# Tuning a minibinder against a Pseudonocardia CAP domain-containing protein

The target is a CAP domain-containing protein from Pseudonocardia.

Target sequence: MLLALCATFYLGVGTGVGAAQTGVSSTDITQAVNAHNSLRQQVAKDETARLKRTITIPNVSWDAAVAATAQDWANKEAVRLKANPNSSPQHRPNNVYGENTFWQWSTPSQPNVTPIPATNYWGGERSLYNYESNACSGGGIACKHYTQMVWAKTLKIGCGKAQWSVGTKNYVLWVCNYSPKGNISGQRPY

Starting binder: MELFNRDGIRLVALPAKDEDGEPIKRHFLTLRFADGSEVQTMIETDDPEPTAAQIRLFLNIIGASL

A model of the two together, with the target as the first chain:
Amino acid sequence: MLLALCATFYLGVGTGVGAAQTGVSSTDITQAVNAHNSLRQQVAKDETARLKRTITIPNVSWDAAVAATAQDWANKEAVRLKANPNSSPQHRPNNVYGENTFWQWSTPSQPNVTPIPATNYWGGERSLYNYESNACSGGGIACKHYTQMVWAKTLKIGCGKAQWSVGTKNYVLWVCNYSPKGNISGQRPY
Amino acid sequence: MELFNRDGIRLVALPAKDEDGEPIKRHFLTLRFADGSEVQTMIETDDPEPTAAQIRLFLNIIGASL
Repeated sequence: MLLALCATFYLGVGTGVGAAQTGVSSTDITQAVNAHNSLRQQVAKDETARLKRTITIPNVSWDAAVAATAQDWANKEAVRLKANPNSSPQHRPNNVYGENTFWQWSTPSQPNVTPIPATNYWGGERSLYNYESNACSGGGIACKHYTQMVWAKTLKIGCGKAQWSVGTKNYVLWVCNYSPKGNISGQRPY
Repeated sequence: MELFNRDGIRLVALPAKDEDGEPIKRHFLTLRFADGSEVQTMIETDDPEPTAAQIRLFLNIIGASL
């Protein structure tokens, strides 16, 4: 009787129903959550010292429903971008969640497909953010990945990953969704 | 349009459309290494061109993935 053996395994579907059943592994989940919480804790500490008042940025936790929406979008974008290799990633329209995306290809090898390049880039936008003006150097959206990562009112994250190839180019797309969504116009992240 | 191509670093601005179909530009940064391998990513900005700070940020991240 082998019916229960594979009941929870989904290969290549990207349903977002946990690490064993999606494009993201349990290691990916741990890395993505830890990258967010490490940054949130460090920013809260640094900004408490700099602003001379208590800044609290709670840890986020992984949410499977939020991750399912991110994985669904990553899968849809992978289909579109494979068919249209001169196009570029788009955000999910009318998303009820906040959203960060990271898109990369490399040739002839795979890129680093862990969440680390994405979280390093998004978090690295900290150097572009000015808290006092609540603005990004480099344009209005240039640091919005960072401000979403440290958005204090955001408590849940969930991410999806898609990989595909066109010729010798090997692509990875990371999509992380955030609940409640951050980057509310006129508000600071903390 | 190619904005910069030197020392294995290439920046290209390409026409695109936003989710409402309005024309925008998207910027792509490519690194080519001595062995002929390449990595490319997209820089998000509202400005006509990415700033030096954004380009530097991407170069540091891409270089670290080697």

Every structure and every effect on binding described here is computed, not measured in an experiment.

## 1. Q40D, M42V and T51I

Introduced into the starting binder, Q40D, M42V and T51I are together a large predicted setback for binding. Originally, Q40 in the binder's fourth strand lies against target W103 and W105 and hydrogen bonds to W105, while M42 touches target P89 and W103. Loop residue T51 only grazes the target.

The variant cannot be placed reliably on the target. Shorter side chains may cover the tryptophans poorly, but this design cannot separate the swaps. The starting binder remains the baseline.

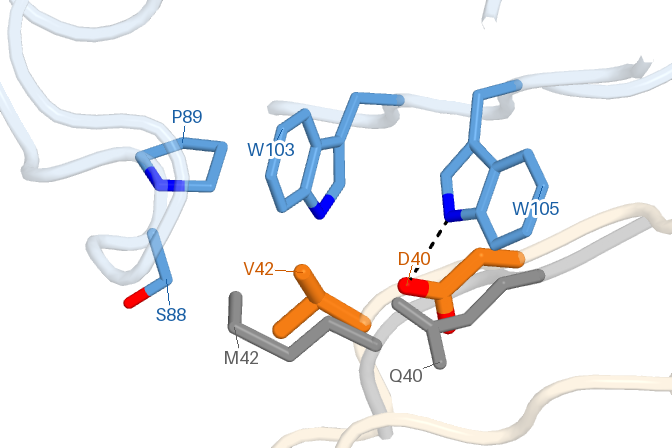
Binder swaps Q40D and M42V near target P89, W103 and W105, with old side chains gray, new ones orange and target residues blue. Here and below, any dashes link polar atoms that lie close in one sampled model; the text goes by what most predictions agree on, which may be fewer bonds.

## 2. T41Q

T41Q seems to enhance predicted affinity. In the fourth strand, threonine hydrogen bonds to the backbone of target W103. The longer glutamine instead rests against target F102 and hydrogen bonds to Q104.

Binder M42 also gains backbone pairing with W103, and binder I43 meets target Y121, although hydrogen bonds to target S88 and H145 disappear. Better seating of the strand may explain the gain. This design becomes the baseline.

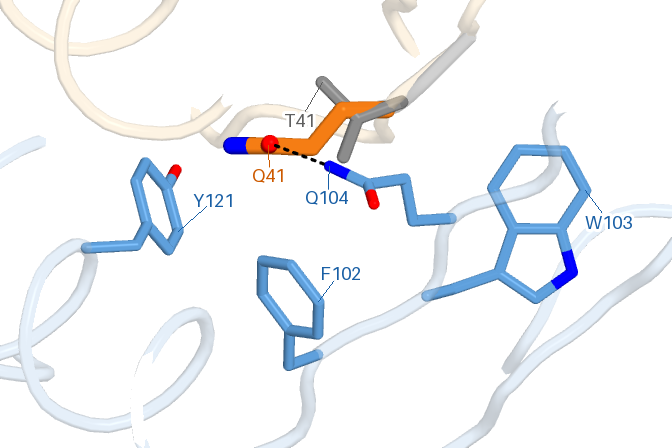
Binder T41Q with target F102, W103, Q104 and Y121.

## 3. I61V

Our calculations indicate that I61V favors complex formation with the target. Both side chains, projecting from the binder's helix, touch target F102, P117, N120 and Y121. Valine is one carbon smaller and may let the binder settle more comfortably, an inference consistent with new contacts from binder P15 to target S88 and binder F28 to target P89. The swap is carried forward.

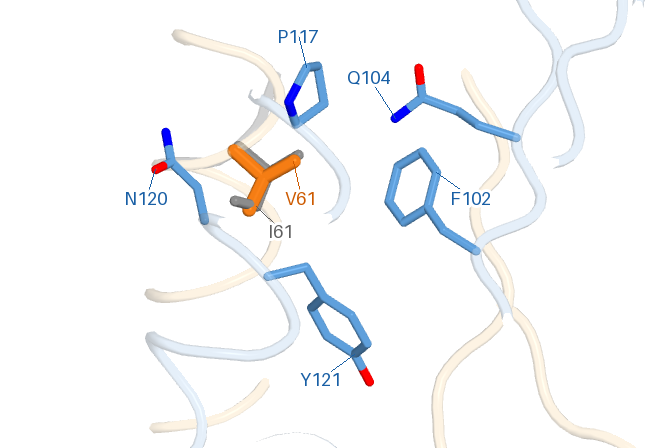
Binder I61V with target F102, P117, N120 and Y121.

## 4. K25Y, Q41I and P48E

With K25Y, Q41I and P48E together, predicted binding goes up. Binder positions 25, in the third strand, and 48, in a loop, make no lasting target contact before or after. I41 gives up glutamine's hydrogen bond to target Q104 and only brushes F102, W103 and Q104.

The binder shifts: its I24 meets target I141, its D46 meets G140, and its R26 regains a hydrogen bond to S88, while the P15 and F28 contacts just gained vanish. The new placement may account for the improvement, but no single swap can be credited. All three enter the baseline.

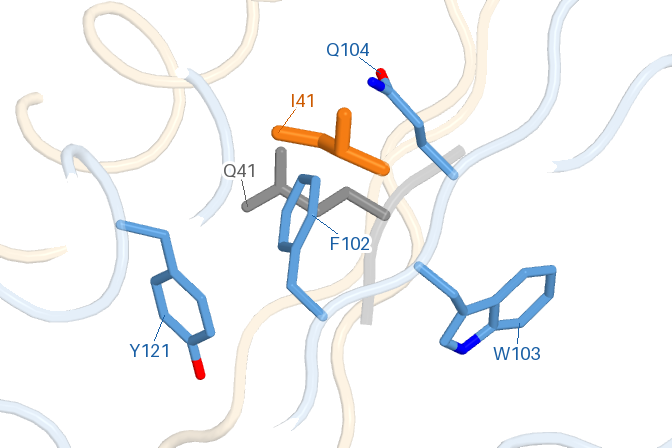
Binder Q41I with target F102, W103, Q104 and Y121.

## 5. V12E

Against the target, the V12E variant is predicted to perform worse than the baseline. Neither residue at this position in the binder's second strand holds a target contact, and small changes around binder D46 offer little explanation. Glutamate suits strands less well than valine, so the cost may lie within the binder's fold. V12 stays.

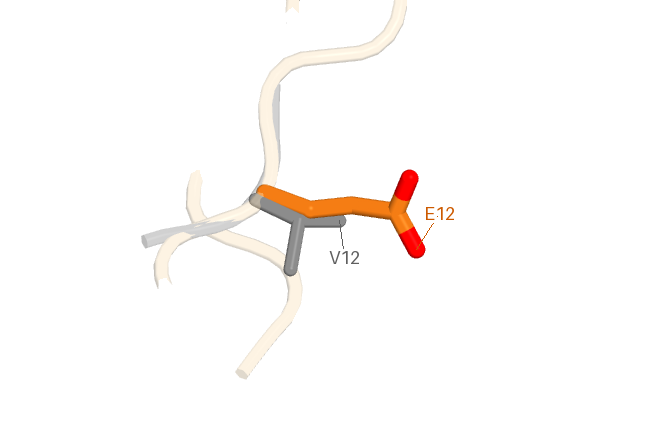
Binder V12E, with no target residue close enough to show.

## 6. I43K

Introduced into this binder, I43K is a predicted setback for binding. Isoleucine in the fourth strand lies against target Y121. Lysine keeps that contact and adds a salt bridge to target E125 and a hydrogen bond to the backbone of A142.

However, binder E44 loses its backbone hydrogen bond to Y121, and binder D46 loses contacts with target G140 and I141. The added polar bonds may not repay these losses and the cost of stripping water from a charge. I43 is retained.

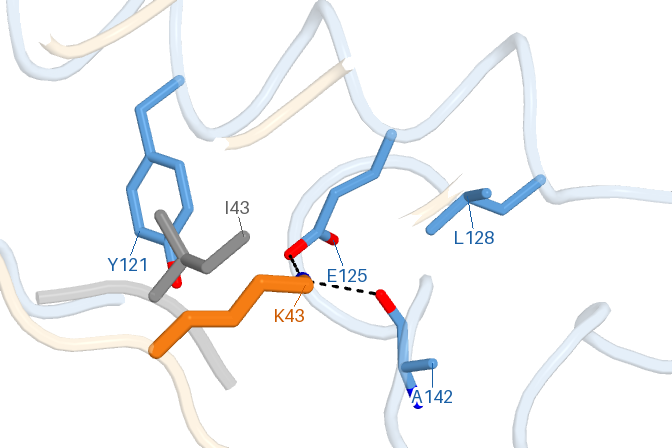
Binder I43K with target Y121, E125, L128 and A142.

## 7. T51I

T51I on its own seems to diminish predicted affinity sharply. Neither side chain at this binder loop position keeps contact with the target. Elsewhere, binder D46 releases target A142 and binder S65 releases Q104, though other contacts form.

These exchanges do not readily explain so large a loss. Threonine's hydroxyl may help organize the loop leading into the helix. The baseline is unchanged.

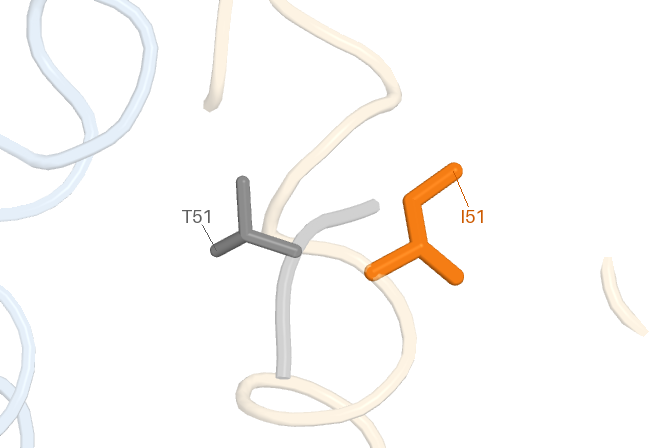
Binder T51I, with the old binder laid onto the new pose and no target residue close enough to show.

## 8. R56K

Our calculations indicate that R56K is essentially neutral toward complex formation. This position in the binder's helix has no persistent target contact with either residue, and the positive charge is conserved. The baseline keeps R56.

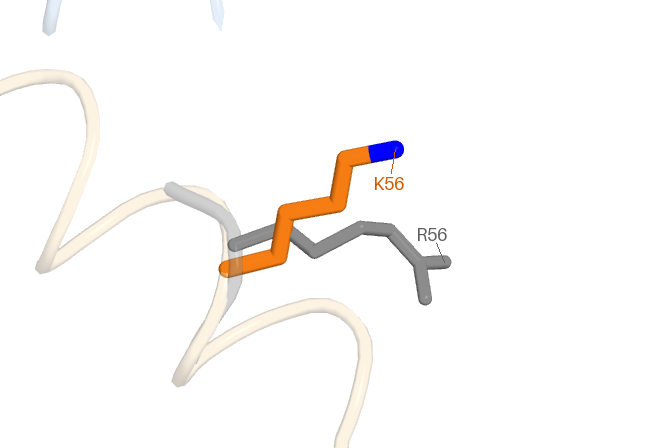
Binder R56K, with no target residue close enough to show.

## 9. I62V

With I62V, predicted binding stays put. Chemically this repeats I61V, one step along the binder's helix, but neither I62 nor V62 engages the target. That difference probably explains why trimming a carbon matters little here. The swap is not adopted.

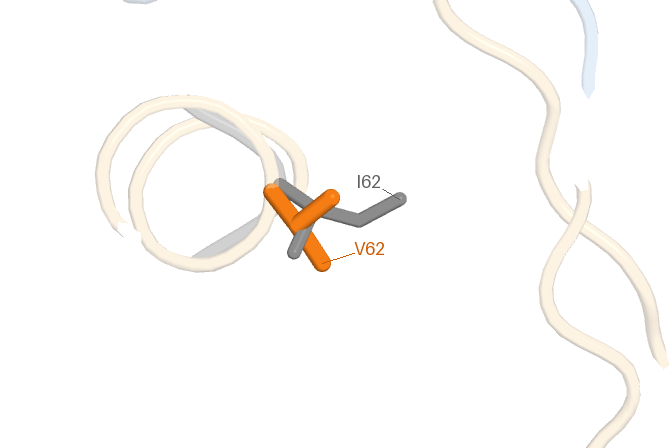
Binder I62V, with no target residue close enough to show.

## 10. E19Q

Against the target, the E19Q variant is predicted to perform on par with the baseline. Glutamate in this binder loop touches target H91. Glutamine does too, and also contacts target E99 and hydrogen bonds to the backbones of Y97 and E99. Its amide can donate hydrogen bonds, but these may merely replace bonds to water. E19 stays.

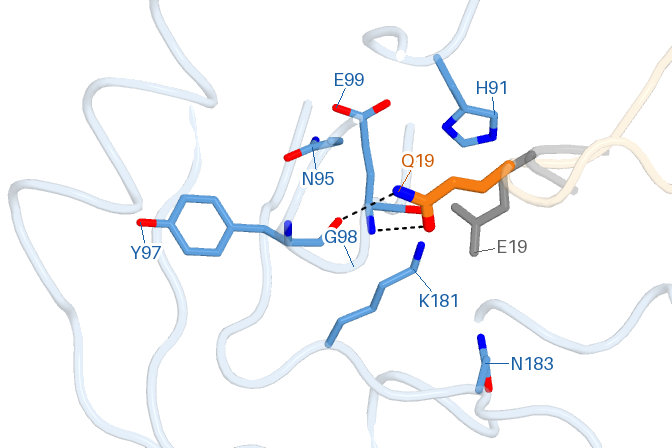
Binder E19Q with target H91, Y97 and E99.

## 11. V61F

Introduced into this binder, V61F is a large predicted setback for binding. Phenylalanine touches target F102 and Y121, as valine does in the baseline. Farther away, binder E44 loses its backbone bond to Y121, and binder D46 loses contacts with target I141 and A142.

Valine outperforms both isoleucine and phenylalanine, suggesting limited room in which a ring pushes the binder out of position. V61 is kept.

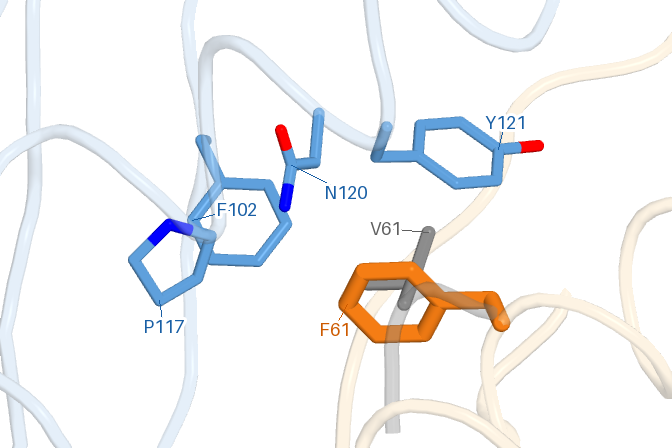
Binder V61F with target F102, P117, N120 and Y121.

## 12. A64L

A64L seems to leave predicted affinity intact. Near the end of the binder's helix, both residues hydrogen bond through their backbone to target N112. Leucine also reaches target P117 and N120, but this extra contact may be too peripheral to help. The baseline keeps alanine.

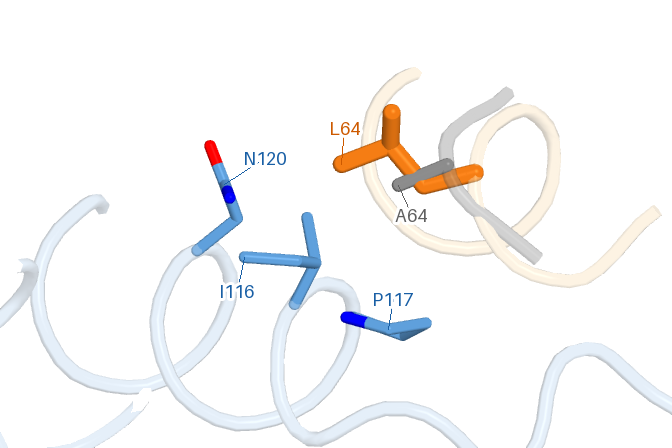
Binder A64L with target I116, P117 and N120.

## 13. R6K, T51I and I62V

Our calculations indicate that R6K, T51I and I62V together strongly disfavor complex formation. None of these binder positions, in the first strand, a loop and the helix respectively, holds a target contact before or after. Among other changes, binder E19, E44 and D46 lose interactions with target H91, Y121 and A142.

T51I is the likeliest cause, since alone it produces a large predicted loss whereas I62V is neutral. R6K is never tested separately. The baseline stands.

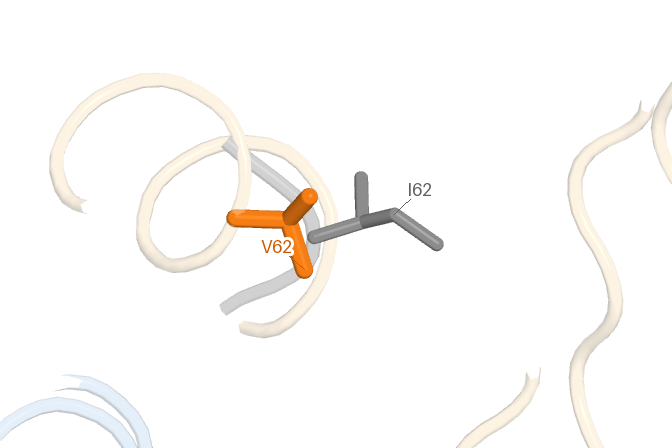
Binder I62V, with no target residue close enough to show.

## 14. T45M

With T45M, predicted binding goes down. Threonine at the end of the binder's fourth strand skims target A142, while methionine skims I141. Neighboring D46 trades its hold on A142 for contacts with target G139 and G140, and binder A64 loses its bond to target N112. The long, flexible side chain may unsettle the adjoining loop without burying much surface. T45 remains.

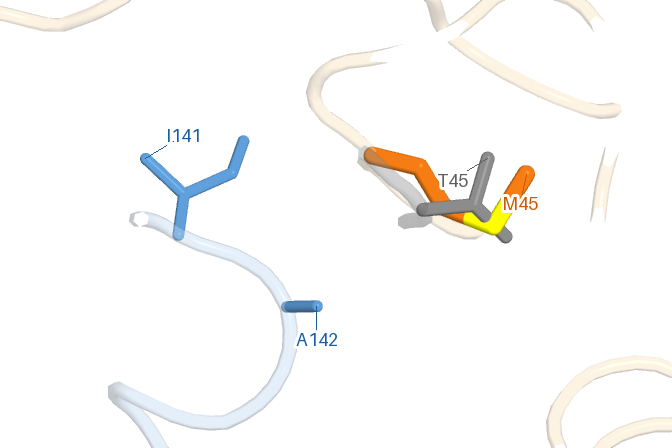
Binder T45M with target I141 and A142.

## 15. E38M

Against the target, the E38M variant is predicted to perform about as well as the baseline. Both residues in the binder's fourth strand lie against target W105 and T107 and pair with the backbone of T107. Backbone pairing and an unbranched side chain seem to matter more here than charge. The swap is not kept.

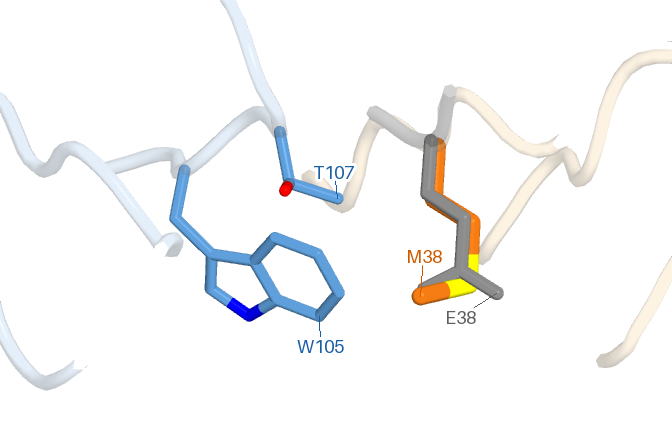
Binder E38M with target W105 and T107.

## What the target favors

The best binder is design 4, which carries K25Y, T41I, P48E and I61V. It is predicted to bind far better than the starting binder, with a confidently modelled interface.

Final sequence: MELFNRDGIRLVALPAKDEDGEPIYRHFLTLRFADGSEVQIMIETDDEEPTAAQIRLFLNVIGASL

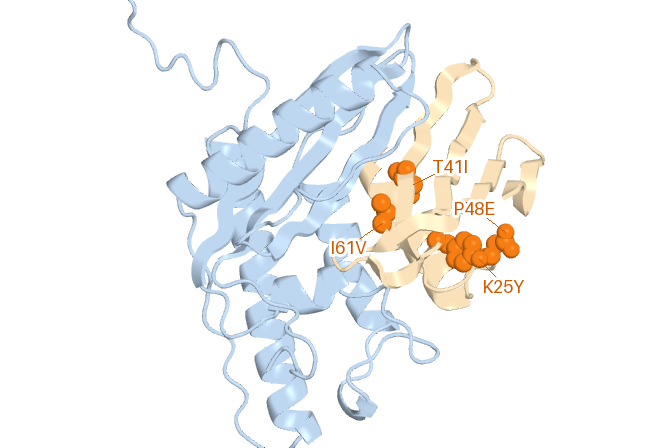
The final complex, with the target pale blue, the binder pale orange and side chains that differ from the start as orange spheres.

The predictions favor a binder strand that pairs with the target's exposed strand, joining binder positions 38 and 40 to target T107 and W105. Position 38 accepts glutamate or methionine. Binder F28, Q40 and M42 cover target W103 and W105, probably helped by their size, although none is tested alone.

Around target Y121, the models favor aliphatic side chains: isoleucine over lysine at binder position 43, the untested L57, and a small valine at 61, which also meets target F102. At the edges, binder D46 holds the target's G140 to A142 loop, binder D18 and D20 form salt bridges with target K144, and the helix end hydrogen bonds to target N112.

The predictions argue against an aromatic ring at binder position 61, lysine at 43 and methionine at 45. They also disfavor V12E and especially T51I, although neither position holds a target contact. Extra contacts at positions 19 and 64 bring no predicted gain, so a good fit across the whole interface appears to matter more than adding bonds at its rim.